# Substitutions in a minibinder against glutamate-rich WD repeat-containing protein 1

The surface this binder covered on glutamate-rich WD repeat-containing protein 1 ran from an acidic loop and helix, through a proline-rich loop, to a largely hydrophobic beta strand. All structures and binding outcomes here were computed, and none was measured at the bench.

Target sequence: MKFGGHRDEGYAIDWSPVIPGRLISGDCNKCIHLWEPTGDSWKVDSTPFTGHDASVEDLQWSPTEANIFASSSVDGKIAIWDTREGKKPKFIFKAHDADVNVISWNRLASCMIASGSDDGSFSIRDLREIKNDSLVGHFKYHKKPITSVEWSPHEASTLAVSSDDHQLTIWDLSLERDEEEEVEFKAKVKEQVNAPEDLPPQLLFVHQQ

Starting binder: DDSSYAYLKMKDNGDDVYAFFRFKKNGDFEKYTDEDGNEKARVTFGGKTYEIDNLSSYIKVRREYNKYLKSR

Folding the sequences together gives this model.
């Protein structure tokens, strides 16, 4: 369903999956606005949500909690907001060293959020650990801006990532390298393996366009 | 040594797909190419041999290998 209207520049928008007709919009003026349906029309809250230091790049409602949404920005930060608790972020933190172009909230594991940066990195965070070390993974395979991150609707550990490098990568975050076996292997060979860069074990495959 | 950073090159709807794997075990990794240029493999770990014929079987074998590593 499209939100009506013509704009000269793009806005980030997201429709609430929980409350019909409710949506949020973000713009290059660092502001986020809440829109509520009123009969045949829409009413925007005149007081914006503020807290980002630069343009808002992406927005997404929690898949499960009606009043919670996340935002990403050119300021390198992700913010978590509660519409019931005022117009400032509930949490805001530095997620990447460059613009955070996209976020995706995992519908099958609603504590998990993925973010993709203009520097080609993407990260996975557990929102239950936001005050400690929320970072679950940080991946630098792509070297050009991340253009999309999308969790699989079918498997909670599966993520698709696209980039301006013309590659689509598929990741399974449940795959792990056995660090103990790697150490034992190197010790047995008694030879320092110089530097072919290991691909992360979570990378399943690359679809080259 | 081909055990470290090998990949299987396949086609999916005309696009190149590179399926990455690393299997450290001795001797029982065999790689071959079919008539259409798709790479396939037979790998052995945990006393069992697996066939990688396509992307679906590759994903299943990658997950089985991860389970094997955790069990040891």
């Amino acid at each position: 369903m499209k939100f009506g209207g013509h704009r000269d520049e793009g806005y980030a928008i997201d429709w609430s999956p929980v409350i019909p007709g409710r949506l949020i919009s973000g713009d290059c003026n660092k502001c986020i606005h809440l829109w509520e349906p009123t009969g045949d029309s829409w009413k925007v809250d005149s007081t914006p949500f503020t807290g980002h230091d630069a343009s808002v790049e992406d927005l997404q409602w929690s898949p499960t909690e009606a009043n919670i949404f996340a935002s990403s920005s050119v300021d390198g930060k992700i913010a978590i907001w509660d519409t019931r608790e005022g117009k400032k972020p509930k949490f805001i933190f530095k997620a990447h060293d460059a613009d955070v172009n996209v976020i995706s909230w995992n519908r099958l594991a609603s504590c998990m959020i993925a973010s993709g940066s203009d520097d080609g990195s993407f990260s996975i965070r557990d929102l239950r650990e936001i005050k400690n070390d929320s970072l679950v993974g940080h991946f630098k395979y792509h070297k050009k801006p991340i253009t999309s991150v999308e969790w699989s609707p079918h498997e909670a550990s599966t993520l698709a990532v696209s980039s301006d490098d013309h590659q689509l990568t598929i990741w399974d975050l449940s795959l792990e390298r056995d660090e103990e076996e790697e150490v034992e292997f190197k010790a047995k060979v008694k030879e320092q393996v110089n530097a072919p860069e290991d691909l992360p074990p979570q990378l399943l495959f690359v679809h080259q366009q | 040594d081909d055990s470290s950073y090998a990949y299987l090159k396949m086609k999916d709807n005309g696009d190149d797909v590179y399926a990455f794997f690393r299997f450290k075990k001795n001797g029982d990794f065999e790689k071959y190419t079919d008539e259409d240029g798709n790479e396939k493999a037979r790998v052995t770990f945990g006393g069992k041999t697996y066939e990688i014929d396509n992307l679906s079987s590759y994903i299943k074998v990658r997950r089985e290998y991860n389970k094997y590593l955790k069990s040891r």

The binder had 72 residues, so any residue numbered above that belongs to the target. Its second strand initially paired with the target's strand at Leu204, Val206 and Gln208, while its helix lay across Phe205 and reached Leu175. Each step was made from, and compared with, the best design so far, called the current lead.

## Step 1: F20P

Binder Phe20, in the second strand, touched target Leu199, Leu203 and Val206 and shared a backbone hydrogen bond with Leu204. The computed call on F20P was better, and it became the current lead.

Pro20 kept Leu199 and Leu203 but gave up Val206 and the hydrogen bond. Elsewhere, the Lys24 backbone and Tyr65 gained hydrogen bonds to target Glu181. Proline often disrupts strands, but here its compact ring may have let the binder settle more favorably.

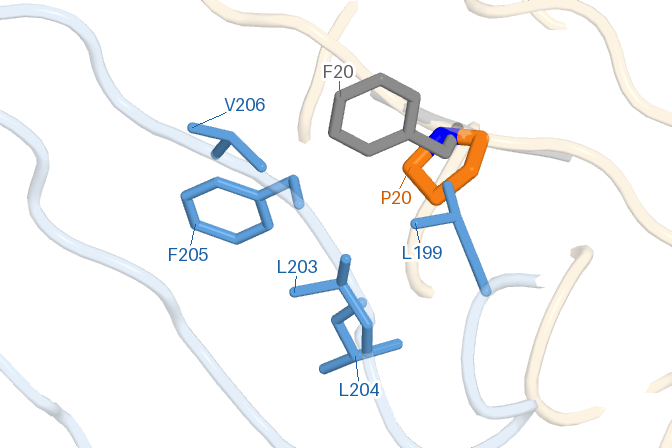
F20P beside target Leu199, Leu203 and Leu204, with the old side chain gray, the new one orange and target residues blue. The close-ups each come from a single predicted structure, whose polar contacts are dashed; the text counts only contacts that most of the models share.

## Step 2: Y58H

Tyr58, on the binder's helix, rested against target Leu204 and hydrogen-bonded to its backbone. Y58H yielded a binder predicted to grip far less firmly than the current lead.

No reliable complex emerged. In this background, the shorter histidine may have been unable to replace tyrosine's contacts.

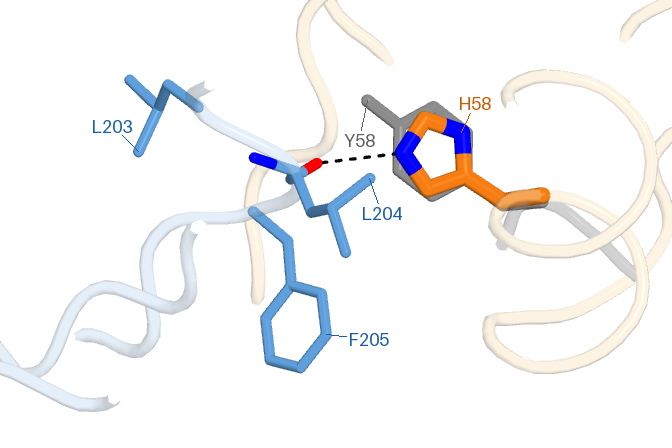
Y58H near target Leu203, Leu204 and Phe205.

## Step 3: P20F + R22P

Pro20 lay against target Leu199 and Leu203. Along the same strand, Arg22 formed salt bridges with Glu182 and Asp198, though it sat near the like-charged Arg177. The predicted outcome for P20F + R22P was a loss of affinity.

Phe20 recovered its backbone bond to Leu204, but Pro22 made no lasting contact, and the Tyr5–Phe185 and Tyr65–Glu181 interactions disappeared. Undoing step 1 and removing the salt bridges could both have contributed.

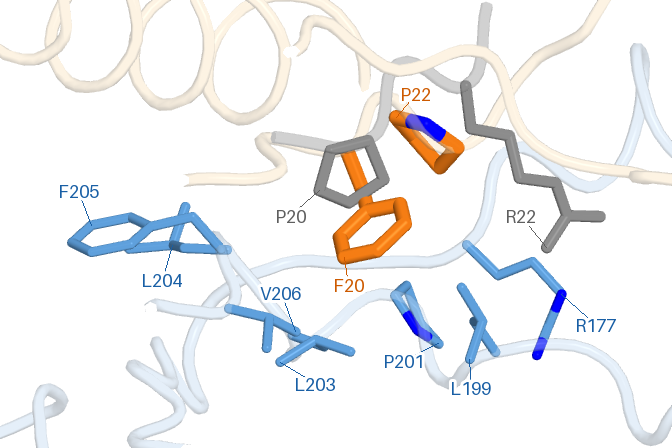
P20F + R22P with target Arg177, Leu199, Leu203 and Leu204.

## Step 4: L55Y

Leu55, on the binder's helix, leaned on target Phe205. The computed verdict on L55Y was far worse.

The binder could not be placed with confidence. A larger ring with a polar tip probably fitted poorly where leucine had met the phenylalanine.

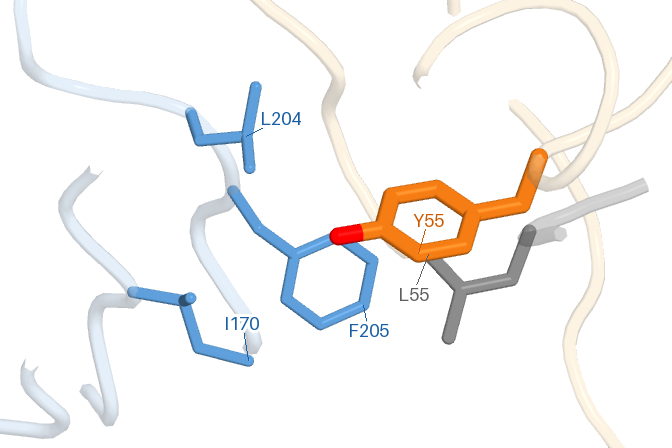
L55Y near target Ile170, Leu204 and Phe205.

## Step 5: V17I + R63T + K70L

Val17, in the second strand, touched target Phe205 and His207. On the helix, Arg63 paired with Glu155 and Asp172 and hydrogen-bonded to Thr158, while Lys70 lay against Glu176. Together, the substitutions gave a binder expected to hold much less tightly.

There was no dependable structure to inspect. Removing positive charges beside acidic residues was a plausible cause, as was crowding from isoleucine.

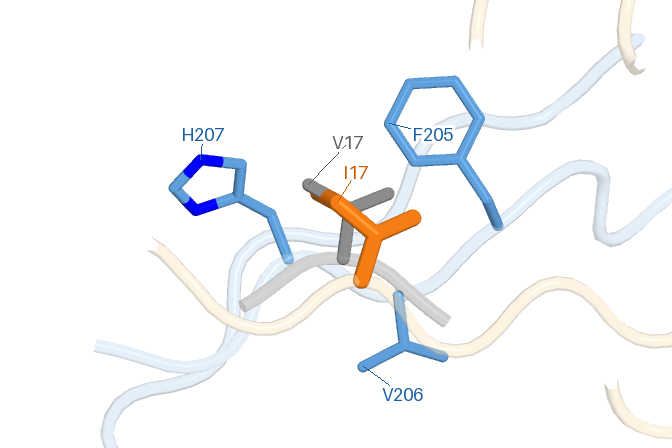
V17I beside target Phe205, Val206 and His207.

## Step 6: P20L + F23Y + Y65L

Pro20 contacted target Leu199 and Leu203, loop residue Phe23 grazed Glu181, and helix residue Tyr65 hydrogen-bonded to that same glutamate. The prediction for this combination was a large loss of affinity.

The binding arrangement was left uncertain. Leu65 could not have supplied tyrosine's hydrogen bond, but its effect was inseparable from the other two.

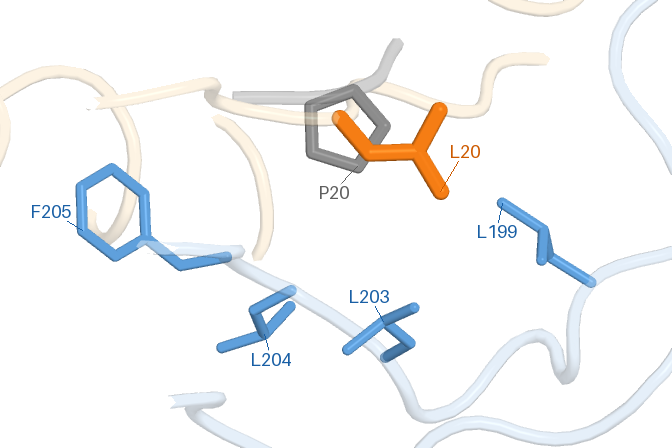
P20L among target Leu199, Leu203, Leu204 and Phe205.

## Step 7: V17S + Y58F

Val17 sat against target Phe205 and His207, and Tyr58 touched Leu204 and bonded to its backbone. The modelled call on V17S + Y58F was far worse.

No convincing complex formed. Serine offered less nonpolar surface and phenylalanine lacked the hydroxyl, so either might have loosened the hold on the target's strand.

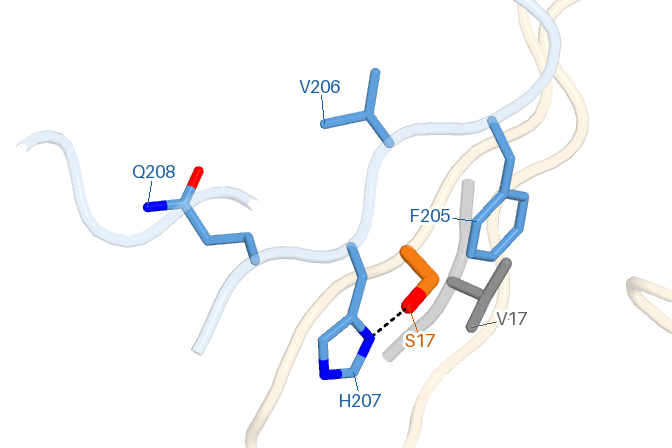
V17S alongside target Phe205 through Gln208.

## Step 8: K24A + R63K

Loop residue Lys24 touched target Glu181 and bonded to it through its own backbone. Helix residue Arg63 engaged Glu155, Asp172 and Thr158. K24A + R63K yielded a binder predicted to grip more firmly, and both were carried forward.

The binder shifted on the target. Ala24 kept the backbone bond and met Glu184 and Lys188, while Lys63 retained only the Glu155 salt bridge. Lys25 gained a salt bridge to Glu180, Arg22 reached Pro201, and Tyr65 settled against Glu181, although Tyr5–Phe185 and Arg22–Asp198 were lost. The benefit may have come from this repositioning, and neither substitution could be credited alone.

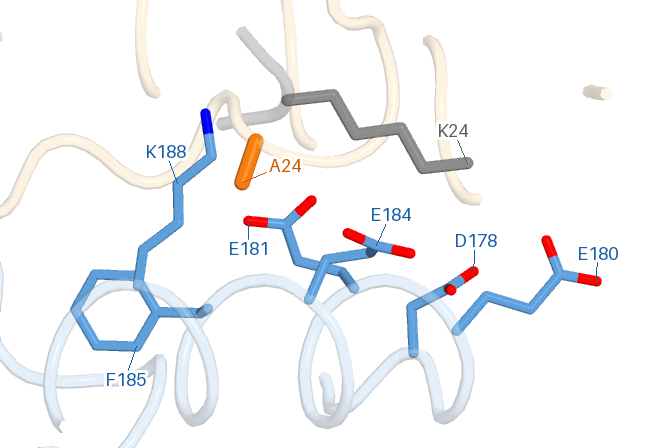
K24A facing target Glu180, Glu181, Glu184 and Lys188.

## Step 9: S3D

Ser3, in the binder's N-terminal loop, touched target Gln192. The predicted outcome for S3D was essentially unchanged affinity, so the current lead stayed.

Asp3 only brushed Gln192, and binder Arg72 lost a salt bridge to Glu180. Neither contact appeared decisive in this design.

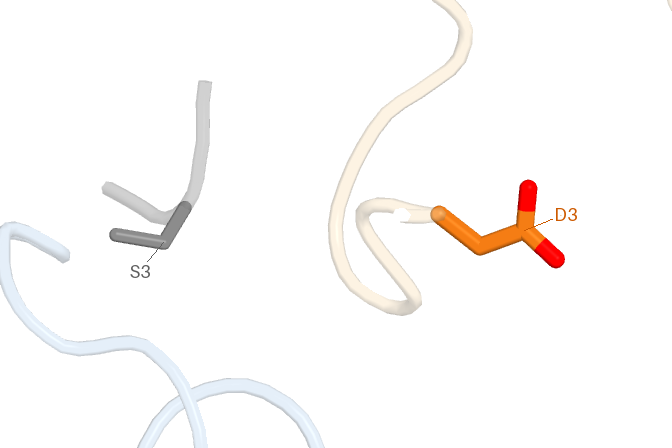
S3D with the old binder overlaid on the new pose and no target residue near enough to draw.

## Step 10: S3R + A19W

Ser3 rested on target Gln192, while Ala19, in the second strand, lightly touched Leu204 and Phe205. The computed call on S3R + A19W was far worse.

No trustworthy placement was found. Tryptophan may have been too bulky beside the paired strands, though the arginine could not be ruled out.

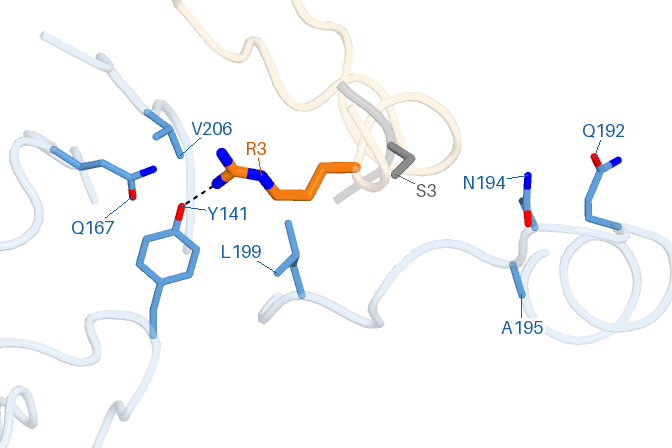
S3R with target residues including Gln192, Asn194 and Ala195.

## Step 11: G27I + T33E + Y58H

Gly27, in a loop, and Thr33, in the third strand, had no persistent target contacts. Tyr58 hydrogen-bonded to the backbone of target Leu204. The three substitutions produced a binder predicted to grip far more firmly, and it became the current lead.

His58 kept the Leu204 bond and also lay against Phe205, while Ile27 and Glu33 stayed off the interface. Binder Asp2 gained a salt bridge and a backbone hydrogen bond to Lys188, and Tyr5 reached Ala195. The Asp16–Gln208, Ala24–Lys188 and Lys25–Glu180 contacts were lost.

Y58H alone had fared badly in step 2, so its effect apparently depended on context. The shift in step 8, or an influence of Ile27 or Glu33 on the fold, may have accommodated it.

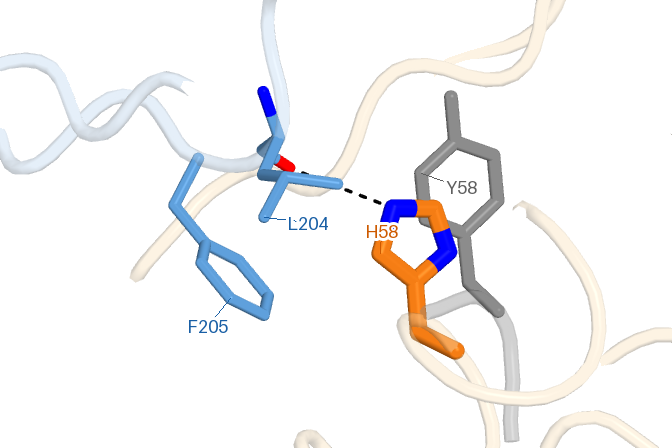
Y58H beside target Leu204 and Phe205.

## Step 12: Y7F + D12E

In the binder's first strand, Tyr7 touched target Leu199 and Asp12 skimmed His207. The predicted result of Y7F + D12E was a steep drop in affinity.

Phe7 still touched Leu199, and Glu12 had no stable contact. The Asp2–Lys188 and Tyr5–Ala195 interactions vanished, suggesting a displaced N-terminus, but contacts at the substituted positions did not explain why.

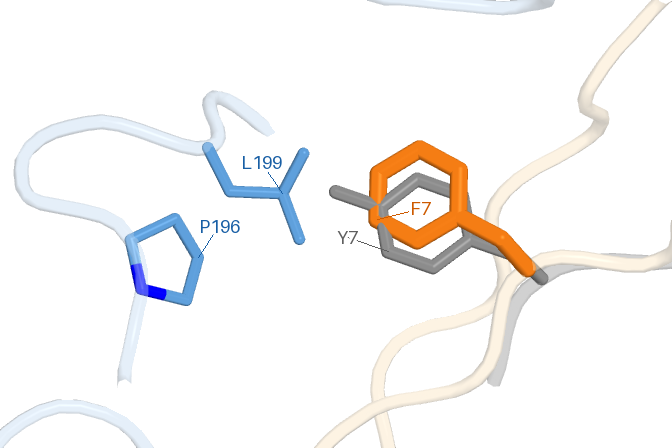
Y7F near target Pro196 and Leu199.

## Step 13: Y7F + Y18F + A24S

Tyr7 lay on target Leu199, while the backbones of strand residue Tyr18 and loop residue Ala24 bonded to Val206 and Glu181, respectively. The modelled verdict on this set was far worse.

Both phenylalanines preserved those contacts, but Ser24 only grazed Glu181 and Glu184. The Asp2–Lys188 salt bridge went, along with Tyr5–Ala195 and Pro20–Leu199. The resemblance to step 12 hinted at a role for Tyr7's hydroxyl, although Y7F was never tried alone.

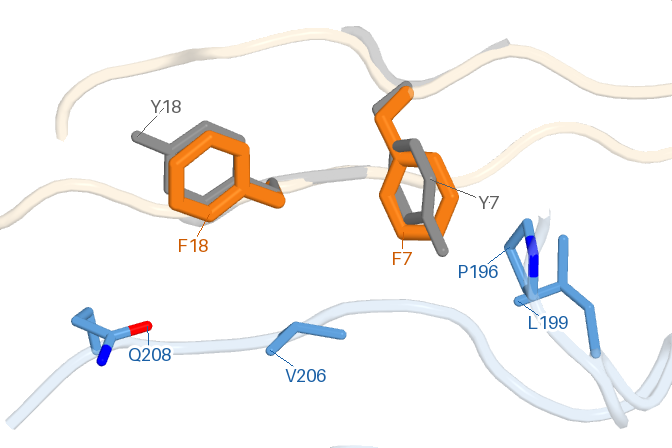
Y18F and Y7F with target Pro196, Leu199, Val206 and Gln208.

## Step 14: D2T + A19Y + R22F

Asp2 held target Lys188, and Ala19 touched Phe205. Arg22 formed salt bridges with Glu181 and Glu182, lay against Phe185 and Leu199, and bonded to the Leu199 backbone. Replacing all three gave a binder expected to hold far more weakly.

Its position on the target was unresolved. Lost charge pairing and crowding at position 19 were both reasonable suspects.

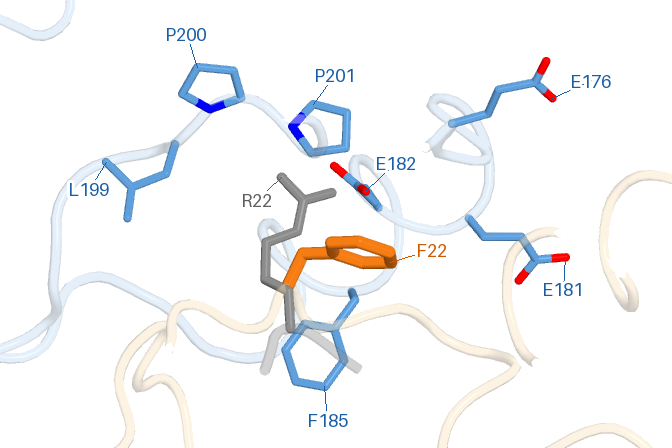
R22F among target Glu181, Glu182, Phe185 and Leu199.

## Step 15: D15H + K25H

Asp15, in the second strand, had no consistent contact, while loop residue Lys25 touched target Glu184 and bonded to it through its own backbone. The prediction for D15H + K25H was a large loss of affinity.

No reliable complex was obtained. Histidine, mostly uncharged at neutral pH, may have suited the acidic helix less than lysine, but position 15 could also have mattered.

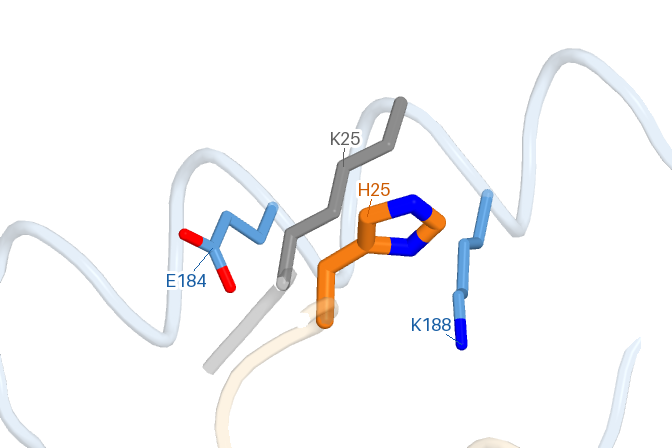
K25H beside target Glu184 and Lys188.

## Step 16: D12E + R22S + L69V

Asp12 brushed target His207, Arg22 bridged the acidic helix and Leu199, and helix residue Leu69 rested on Asp178. The computed call on the trio was far worse.

The binder found no well-defined seat. Serine lacked arginine's reach and charge, a likely cost, though it was not isolated here.

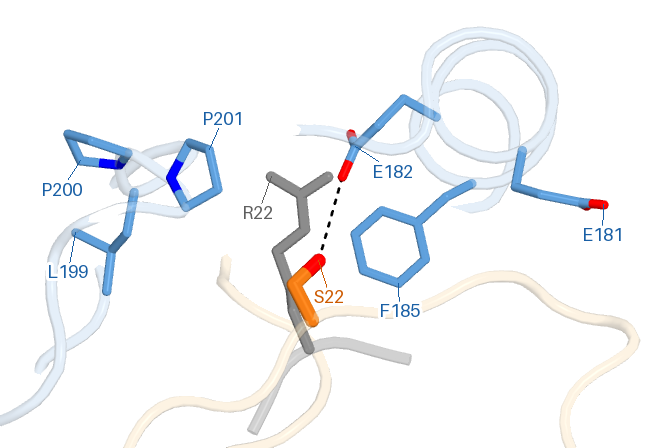
R22S near target Glu181, Glu182, Phe185 and Leu199.

## Step 17: P20F

Pro20 now nestled against target Leu199, Leu203 and Leu204. P20F yielded a binder predicted to grip much less firmly than the current lead.

No credible binding mode remained. This single substitution agreed with step 1, and suggested that the adjusted interface had become even less tolerant of the large ring.

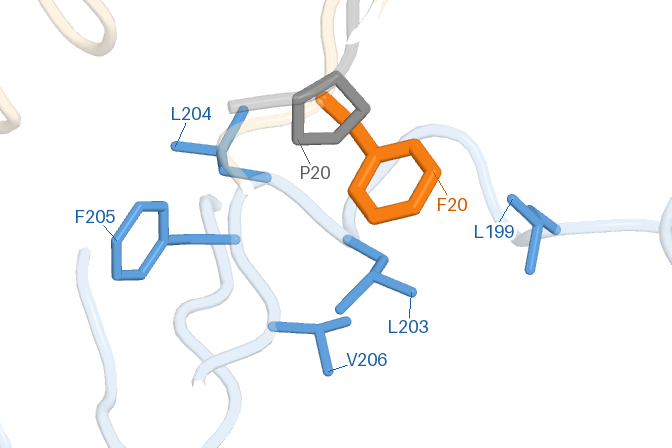
P20F with target Leu199 and Leu203 through Val206.

## Step 18: S3W + H58K + K63I

Ser3 made glancing contact with target Lys188, as Lys63 did with Asp172 and Leu175. His58 bonded to the Leu204 backbone and touched Phe205. The predicted outcome for these substitutions was a sharp loss of affinity.

The complex was too uncertain to interpret. A flexible, charged lysine may have been a poor replacement for a ring beside Phe205, but the other changes could have contributed.

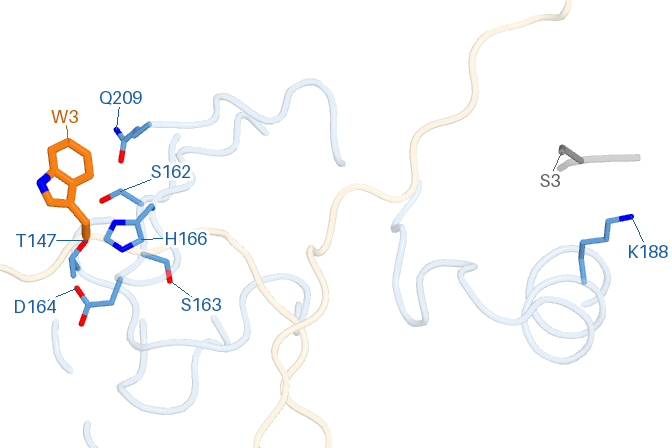
S3W, with the variant overlaid on the earlier design's pose, shown with target residues including Asp164, His166 and Lys188.

## The best design and what the target wants

The design from step 11 was the overall best, carrying F20P + K24A + G27I + T33E + Y58H + R63K. It was predicted to bind far better than the start, with a confidently modelled interface.

Final binder: DDSSYAYLKMKDNGDDVYAPFRFAKNIDFEKYEDEDGNEKARVTFGGKTYEIDNLSSHIKVRKEYNKYLKSR

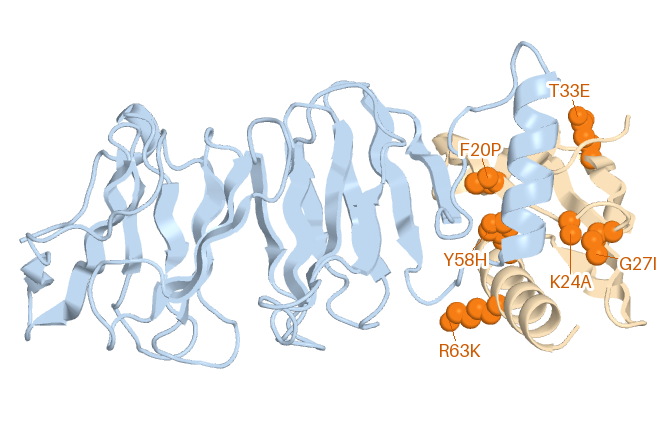
The whole final complex, with the target pale blue, the binder pale orange and side chains that differ from the start as orange spheres.

Along the target's strand, the predictions favored backbone pairing between Tyr18 and Val206, with modest nonpolar side chains around Phe205: Val17, Ala19, Leu55 and Ile59. Proline was preferred to phenylalanine at position 20, against the target's leucines. Position 58 suited a ring able to hydrogen-bond to the Leu204 backbone, with histidine tolerated only in the later background. Arg62 added bonds to the target backbone at Pro201 and Leu203.

Across the acidic region, the predictions favored positive charges and hydrogen-bond donors: Arg22 against Glu181 and Glu182, Tyr65 against Glu181, Lys70 against Glu176, and Arg72 against Asp178 and Glu180. The backbone at positions 24 and 25 also held the target's helix. Near the N-terminus, Asp2 paired with Lys188, while Tyr5 and Tyr7 covered Leu199.

The clearest things to avoid were large aromatic residues at positions 20 and 55, each tested alone. Predicted binding also fell whenever Ala19 was enlarged, Val17 or Arg22 was replaced, Tyr7 lost its hydroxyl, or position 63 lost its charge, but those warnings came only from combined substitutions.